Client: The patch I want to cover centres on a valine held between two cysteines, in the Cys-X-X-Cys-His motif that cytochromes c typically use to attach haem. The target is a bacterial cytochrome c domain-containing protein, and the binder is a nanobody. Residues are numbered sequentially along each chain shown, not by an antibody scheme.

Target sequence: MKQLFAMLTAGTFFYALVWSLSAPTASVQAAAGNAANGKKLYAAQCTVCHGVLGKGDGPAGKSLKPPARDLSSGVFKYGSSDAALAKLIKTGKSPMPGFANLSDQQLKDLVAYIRTLKKK

Starting binder: EVQLQASGGGLVQAGGSLRLSCAASRSISSMSLLGWYRQAPGKQRELVASIFINGGTYYPDSVKGRFAISRDNAENTVYLQMNSLKPEDTAVYYCNTYHFLLGEFWGQGTQVTVSS

Backbone model:
């Protein structure tokens, strides 16, 4: 007569407190342009020449030589990359003044907003 | 409402200088753009100088290097210094302001006459 001892190891599974700390998926805003901030800058400093819709029809834009660019066309004479547009805004090109006081982020924000002015 | 009063015009010989002033009835520090325009008899009005809110300036080729726009925010006054004047600079000169909320305002003209 052989007694088989079955060892039942009762593993106390202590509660895995599954607190899924959902890490907030924060958008990295500092690397990309913010069009809403760009709109505010544009309204105060660009609309007078480029117009509310970017058509180059601002109250002073037609008086310039050459006239203010139609930004709604999506055609940019001095380069169309974000870096090229930001550089043009910062340094200017007569008759458009340079905006050297704008930060790199503010320039990205302006470029992001200008992209929204393209006609469909 | 913004009232603009242009002054300082007159008769000058070719090669001479004049300084135009434009006094504003309100603060000019928030104006998006301030400018000087001119209109000769039988001609369309043309821009001759602009100063932007950021302090940048613009001049057409016809006056570049001879005309200088400036602003004094404390006195609410815009200036146009005109040097090396030519008979073709003869016109009525107007100042103008643009505020992005209030719109555009024009002054009365001041006559500039350049004799040969």
């Amino acid at each position: 007569m052989k007694q088989l001892f079955a060892m039942l190891t009762a593993g106390t599974f202590f509660y895995a407190l599954v607190w899924s700390l959902s890490a907030p998926t924060a958008s990295v805003q500092a690397a990309a342009g913010n069009a809403a901030n760009g709109k505010k800058l544009y309204a105060a400093q660009c609309t007078v020449c480029h117009g509310v819709l970017g058509k180059g029809d601002g109250p002073a834009g037609k008086s310039l030589k050459p006239p203010a660019r139609d930004l709604s066309s999506g055609v940019f004479k001095y380069g169309s990359s974000d870096a090229a547009l930001a550089k043009l805004i910062k340094t200017g090109k007569s008759p458009m003044p340079g905006f050297a006081n704008l930060s790199d982020q503010q320039l990205k924000d302006l470029v992001a907003y200008i992209r929204t002015l393209k006609k469909k | 409402e913004v009232q603009l009063q242009a002054s300082g015009g007159g008769l000058v010989q070719a090669g001479g200088s004049l300084r135009l002033s434009c006094a504003a009835s309100r603060s000019i520090s928030s104006m998006s753009l301030l400018g000087w325009y001119r209109q000769a008899p039988g001609k369309q009005r043309e821009l001759v100088a602009s100063i932007f809110i950021n302090g940048g300036t613009y001049y057409p080729d016809s006056v570049k290097g001879r005309f200088a726009i400036s602003r004094d925010n404390a006195e609410n006054t815009v200036y146009l210094q005109m040097n090396s004047l030519k008979p073709e600079d003869t016109a009525v000169y107007y100042c103008n302001t643009y505020h992005f909320l209030l719109g555009e305002f024009w002054g009365q003209g001041t006559q500039v006459t350049v004799s040969s």

Consultant: That valine is V48 of the target. In the starting model, the binder's S32 and L33 (CDR1) and Y98 (CDR3) all rest against it. In CDR2, F52 meets the target's P97, N54 hydrogen-bonds to the backbone of G98, and Y58 covers L64 and P95. Keep in mind that all of this is computed: poses and verdicts alike come from a structure prediction model's view of the interface, with no laboratory assay behind them.

Client: Take F100H, in CDR3. Would it be a step backward for this binder?

Consultant: No, a step forward by prediction, so F100H becomes the reference. F100 only grazes the target's A43, while H100 sits against both A43 and A44. Histidine's smaller, more polar ring may simply suit this spot better.

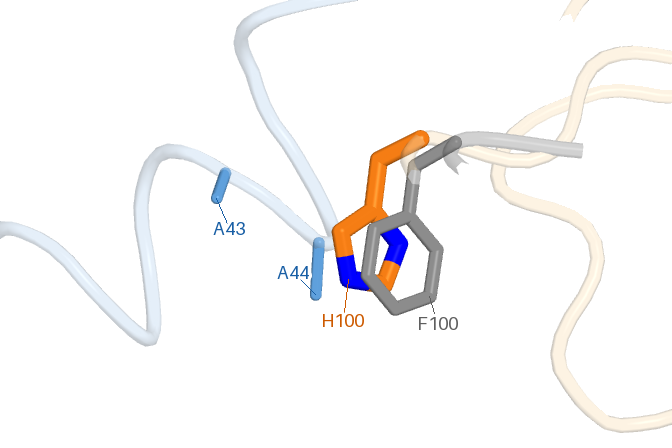
F100H beside the target's A43 and A44, with the old side chain in gray, the new one in orange and the target's residues in blue. Dashes in these pictures mark polar contacts in a single prediction; the description keeps to bonds found in a majority of the models.

Client: Next, I53E/Y98N/E104D, across CDR2 and CDR3. Is it correct to say that this variant outperforms the reference?

Consultant: Incorrect; it is predicted to underperform by a wide margin, and the reference stays. There, I53 touches the target's Q45, Y98 covers V48 and P59, and E104 makes slight contact with P59. The model finds no reliable placement for the replacements. Losing two large, greasy side chains probably hurts, but the three swaps can't be separated.

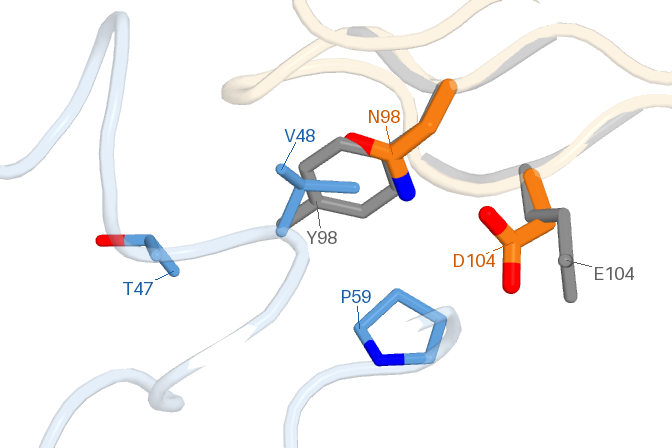
Y98N and E104D near the target's T47, V48 and P59, with the variant laid onto the earlier design's pose.

Client: What does F52D/H100Y, in CDR2 and CDR3, do to the strength of the complex?

Consultant: It weakens it greatly, according to the model, so the reference is unchanged. F52 lies on the target's P97, and H100 on A43 and A44; neither newcomer gets a trustworthy position. Aspartate puts a charge where an aromatic ring met a proline, a likely cost, though H100Y may share the blame.

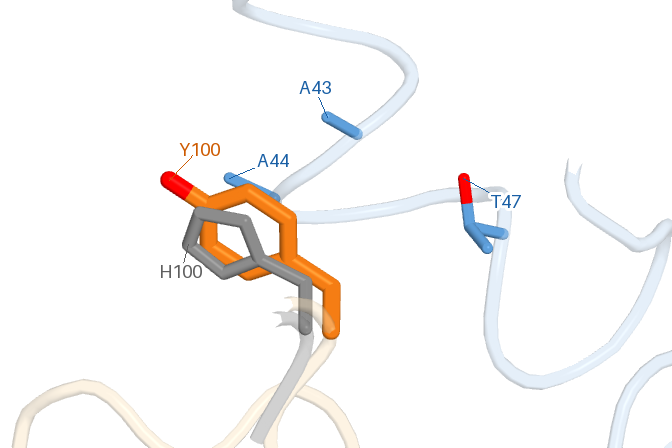
H100Y near the target's A43, A44 and T47, with the variant laid onto the earlier design's pose.

Client: Does S32G/L33T/E104R, in CDR1 and CDR3, show enhanced affinity over the reference?

Consultant: No, predicted affinity is far lower, and the reference holds. The side chain of S32 hydrogen-bonds to the backbone of the target's A44 and touches V48, which L33 also covers; E104 lightly meets P59. With the variant's pose uncertain, its new contacts can't be read. Glycine has no side chain to replace serine's bond, which may be part of the loss.

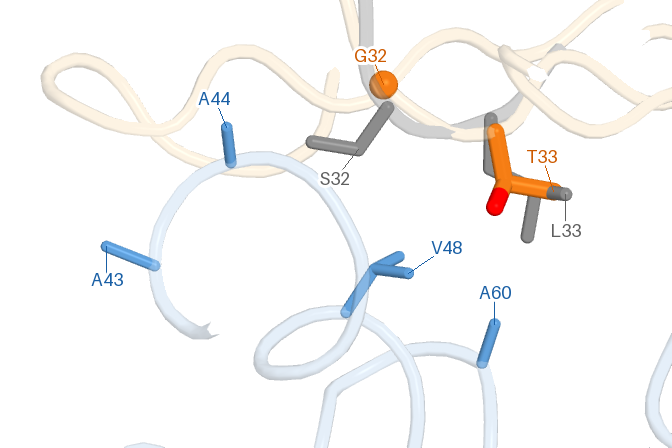
L33T and S32G near the target's A43, A44, V48 and A60, with the variant laid onto the earlier design's pose.

Client: Say whether L33E/I53S/Y98A, one swap in each CDR, hurts or helps binding to the target.

Consultant: It hurts, and badly, in the predictions; the reference remains. L33 and Y98 both cover the target's V48, Y98 also reaches P59, and I53 touches Q45. None of the three new residues is placed with confidence. A charge, a small polar group and a bare methyl are likely poor stand-ins for greasy bulk, whichever matters most.

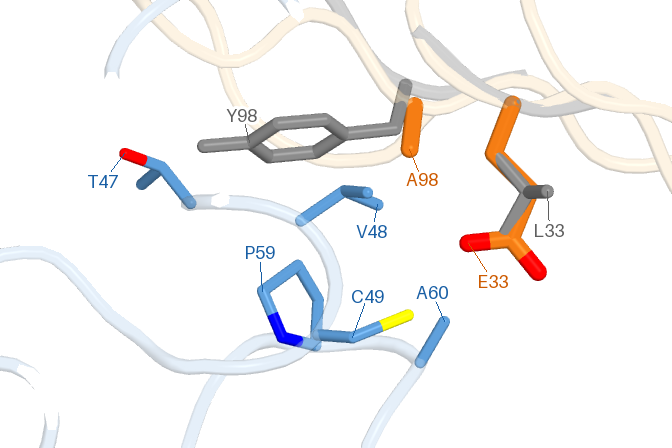
L33E and Y98A near the target's T47, V48, C49, P59 and A60, with the variant laid onto the earlier design's pose.

Client: Does L33I/N54D, in CDR1 and CDR2, reduce the binder's affinity for the target?

Consultant: Yes, it is expected to reduce it sharply, so nothing carries forward. L33 rests on the target's V48; N54 hydrogen-bonds to the backbone of G98 and touches F99. Both swaps nearly preserve size, but N54D adds a negative charge, which may be unwelcome. The model offers no dependable pose to settle the matter.

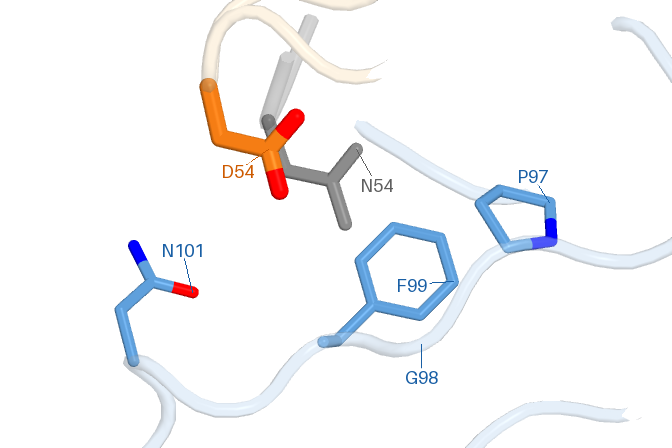
N54D near the target's P97, G98, F99 and N101.

Client: Would S32G/I53V/N54A, in CDR1 and CDR2, be a step backward?

Consultant: Yes, predicted binding worsens greatly, and the reference stands. S32 and N54 each hydrogen-bond to target backbone, at A44 and G98 respectively, while I53 touches Q45. Glycine and alanine cannot make those side-chain bonds, a plausible reason for the drop. I53V is milder, but it isn't tested apart, and the variant's own contacts are unclear.

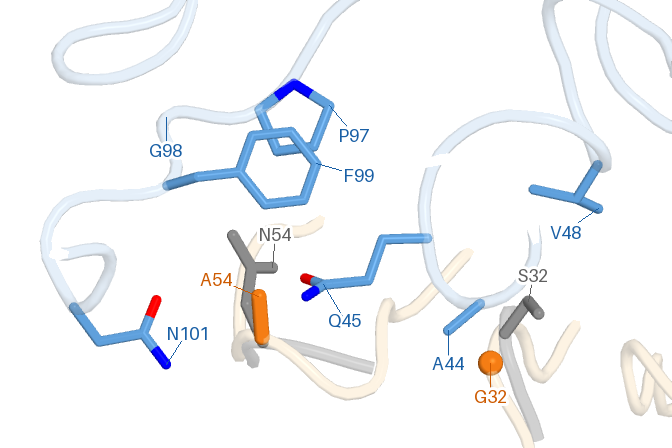
N54A and S32G near the target's A44, Q45, V48, P97, G98, F99 and N101.

Client: Is it correct to say that S30G/S32H/L33W, all in CDR1, outperforms the reference?

Consultant: Correct; it is predicted to outperform, and it becomes the new reference. Position 30 has no lasting target contact before or after. H32 gives up S32's bond to A44 and its touch on V48, but lies against A44 and Q45. W33 keeps V48 and adds A60. Elsewhere, Y98 gains T47, while I53 loses Q45 and N54 loses F99. Tryptophan's greater size probably helps it span more of the surface, though the swaps arrive together.

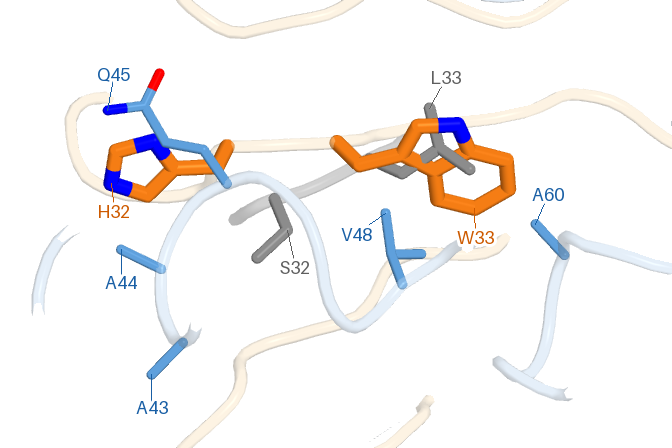
S32H and L33W near the target's A43, A44, Q45, V48 and A60.

Client: What does Y58G/Y98W, in CDR2 and CDR3, do to the strength of the complex?

Consultant: It weakens it severely in the model, and the reference is kept. Y58 covers the target's L64 and P95 and hydrogen-bonds to the backbone of K65. Y98 bonds to T47 and also touches V48 and P59. Glycine removes the whole side chain at 58, a likely loss. Whether W98 also harms can't be told, as neither residue is confidently placed.

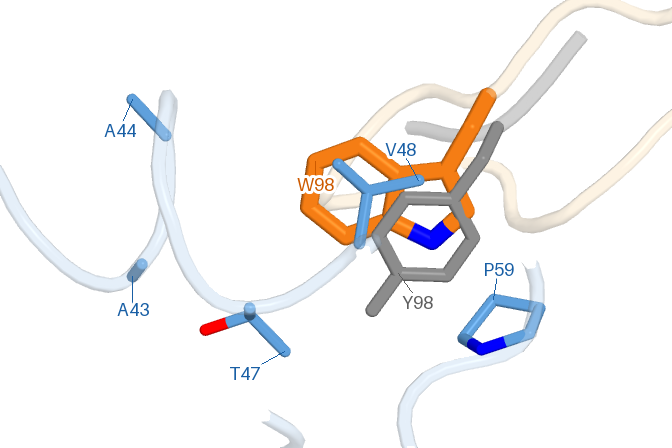
Y98W near the target's A43, A44, T47, V48 and P59.

Client: Does F52M/N54S/E104N, in CDR2 and CDR3, show enhanced affinity over the reference?

Consultant: No, it is predicted to be much diminished, leaving the reference in place. F52 lies on the target's P97, N54 bonds to the backbone of G98 and to N101, and E104 touches P59. Methionine is greasy but has no ring, and serine is shorter than asparagine, so either could lose reach. The uncertain pose doesn't say which counts.

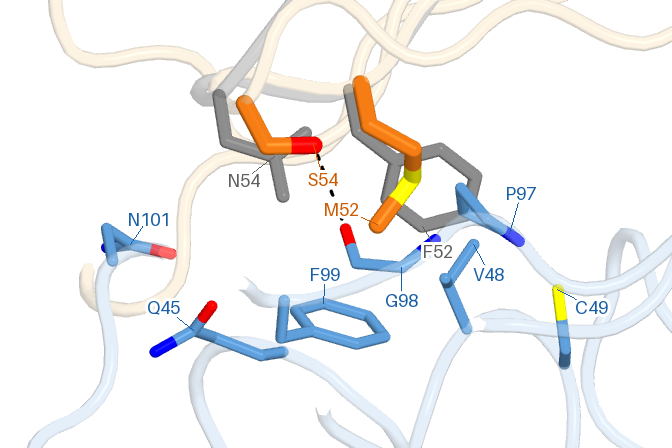
F52M and N54S near the target's Q45, V48, C49, P97, G98, F99 and N101.

Client: Say whether H32F/W33V, both in CDR1, hurts or helps binding.

Consultant: It hurts a great deal, by prediction, and is not adopted. H32 sits against the target's A44 and Q45, and W33 against V48 and A60. Valine is much smaller than tryptophan and probably cannot cover the same ground; the part played by H32F is unresolved. The model can't fix either new side chain.

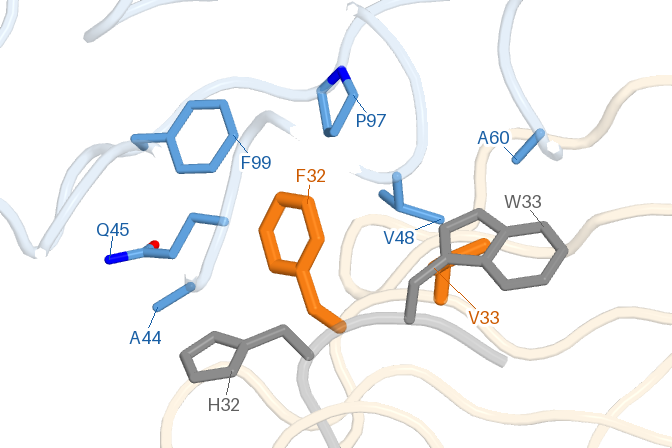
H32F and W33V near the target's A44, Q45, V48, A60, P97 and F99.

Client: Does F52W/Y98I, in CDR2 and CDR3, reduce the binder's affinity for the target?

Consultant: No, it is predicted to raise it, and this variant becomes the reference. F52 meets only P97, whereas W52 reaches Q45, V48, P97 and F99. I98 drops Y98's contacts with T47 but keeps V48 and P59 and adds A60. H32 now bonds to the backbone of A44 while leaving Q45, W33 gains L64, and Y37, in the framework, gains S63. The larger aromatic at 52 likely contributes, but credit can't be divided between the swaps.

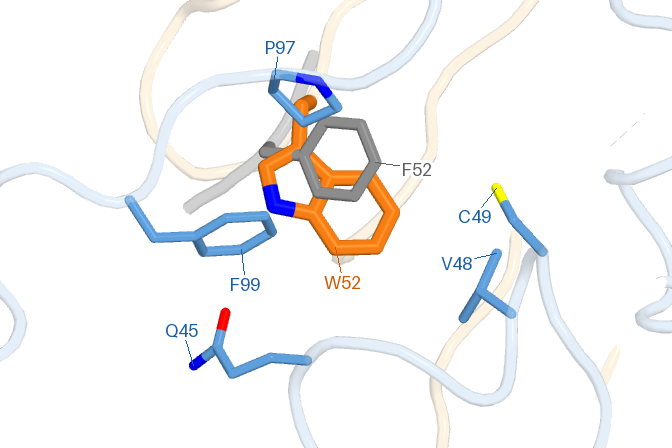
F52W near the target's Q45, V48, C49, P97 and F99.

Client: Would H32Y/N54T/E104Q, one swap in each CDR, be a step backward?

Consultant: Yes, computed binding falls steeply, and the reference remains. H32 and N54 bond to the target's backbone at A44 and G98, and E104 brushes P59. All three replacements are still polar, so polarity alone seems not to be enough. Without a firm pose, the contacts don't show which swap does the damage.

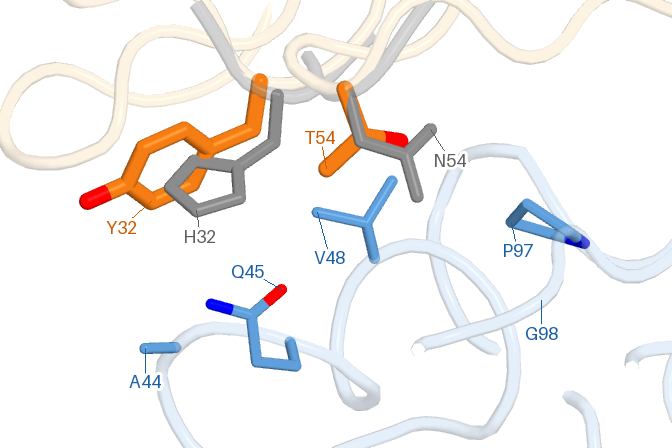
H32Y and N54T near the target's A44, Q45, V48, P97 and G98, with the variant laid onto the earlier design's pose.

Client: Is it correct to say that I98T, in CDR3, outperforms the reference?

Consultant: Incorrect; it is predicted to underperform heavily, and the reference holds. I98 covers the target's V48, P59 and A60; T98 keeps only V48, although W33 picks up C49. Threonine is smaller and more polar, which probably explains the lost coverage. As a lone swap, this one isolates the effect.

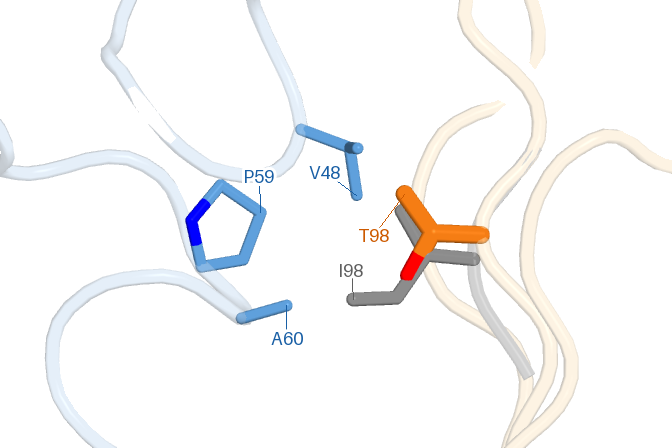
I98T near the target's V48, P59 and A60.

Client: What does N54S/I98Y/E104Q, in CDR2 and CDR3, do to the strength of the complex?

Consultant: It weakens it, a plain loss in the predictions, so the reference stays. S54 trades N54's bond to the backbone of G98 for contact with N101, perhaps because serine is shorter. Y98 keeps V48 and P59 but exchanges A60 for T47, and Q104 sits more firmly on P59. W52 gains a bond to the backbone of Q45, and H100 gains T47. Against that, H32 loses its bond to A44, W33 loses L64 and Y37 loses S63. No single swap can be held responsible.

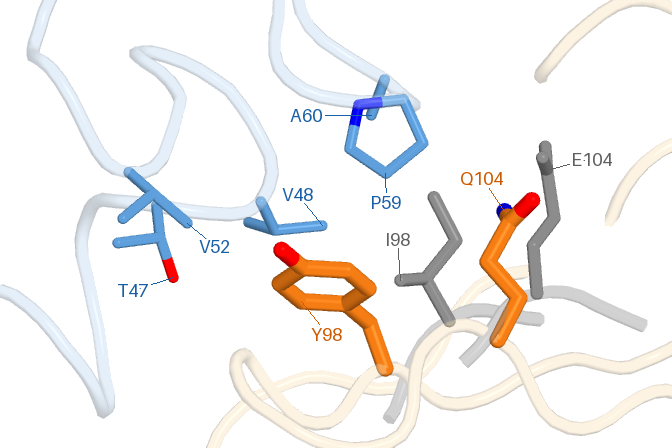
I98Y and E104Q near the target's T47, V48, V52, P59 and A60.

Client: Does G56V, in CDR2, show enhanced affinity over the reference?

Consultant: No, it is predicted to be comparable, so the reference is retained. G56 has no lasting contact with the target, while V56 touches P97. Valine adds greasy surface, yet the contacts don't explain why that brings no predicted benefit.

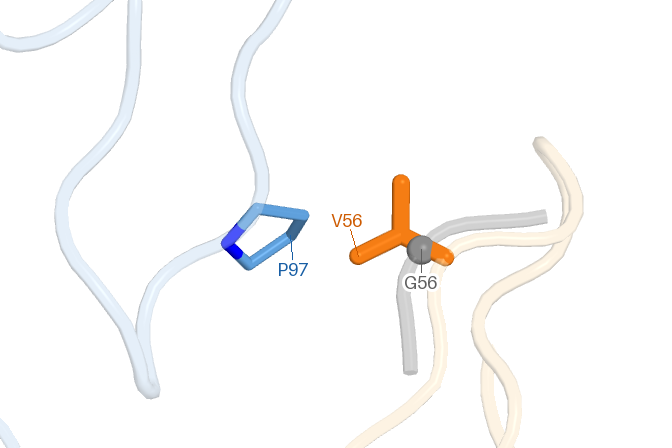
G56V near the target's P97.

Client: Say whether Y58T/I98V, in CDR2 and CDR3, hurts or helps binding.

Consultant: It hurts severely, in the model's view, and the reference is unchanged. Y58 covers the target's L64 and P95 and bonds to the backbone of K65; I98 covers V48, P59 and A60. Threonine lacks tyrosine's ring and bulk, a probable loss, while valine is only slightly smaller than isoleucine. Neither is placed reliably, so the split stays open.

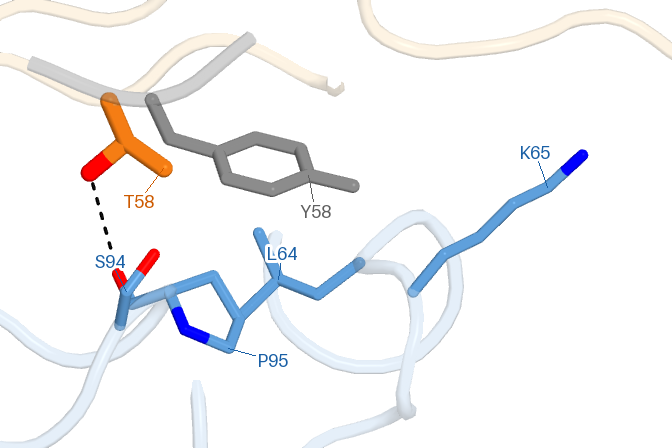
Y58T near the target's L64, K65, S94 and P95.

Client: Which design comes out best overall?

Consultant: The F52W/Y98I variant, which also carries F100H and S30G/S32H/L33W. It is predicted to be far better than the start, though its modelled interface is only moderately confident.

Final binder: EVQLQASGGGLVQAGGSLRLSCAASRSISGMHWLGWYRQAPGKQRELVASIWINGGTYYPDSVKGRFAISRDNAENTVYLQMNSLKPEDTAVYYCNTIHHLLGEFWGQGTQVTVSS

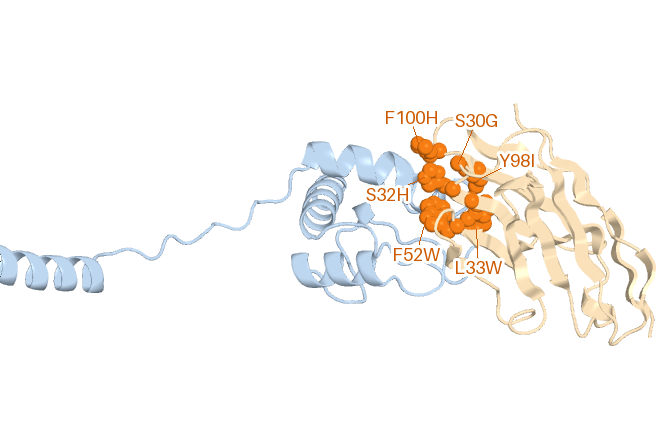
The whole final complex, with the target in pale blue, the binder in pale orange and the side chains that differ from the start as orange spheres.

Client: So what does this target want from a binder?

Consultant: The predictions favor broad, greasy cover over V48 and its neighbours. At 33, that means tryptophan; threonine, glutamate, isoleucine and valine all appear in failing variants, though never alone. At 52, tryptophan is favored, while aspartate and methionine fare badly in company. At 98, isoleucine looks best: threonine alone is a large loss, and no other residue tried there beats it, though those tests are mixed.

Around that core, the predictions favor side chains that bond to the target's backbone: histidine at 32 for A44, asparagine at 54 for G98 and tyrosine at 58 for K65. Every variant that changes 54 or 58 loses, but always with other swaps. Histidine at 100 is the clearest small gain, since it is tested alone. In the framework, Y37 and L47 both meet S63 and are best left alone until tested.

What to avoid, then, is charge or lost bulk at 33, 52 and 98, and shortened side chains at 54 and 58. Position 104 stays glutamate for now, as its swaps are never isolated, and filling 56 appears to buy nothing.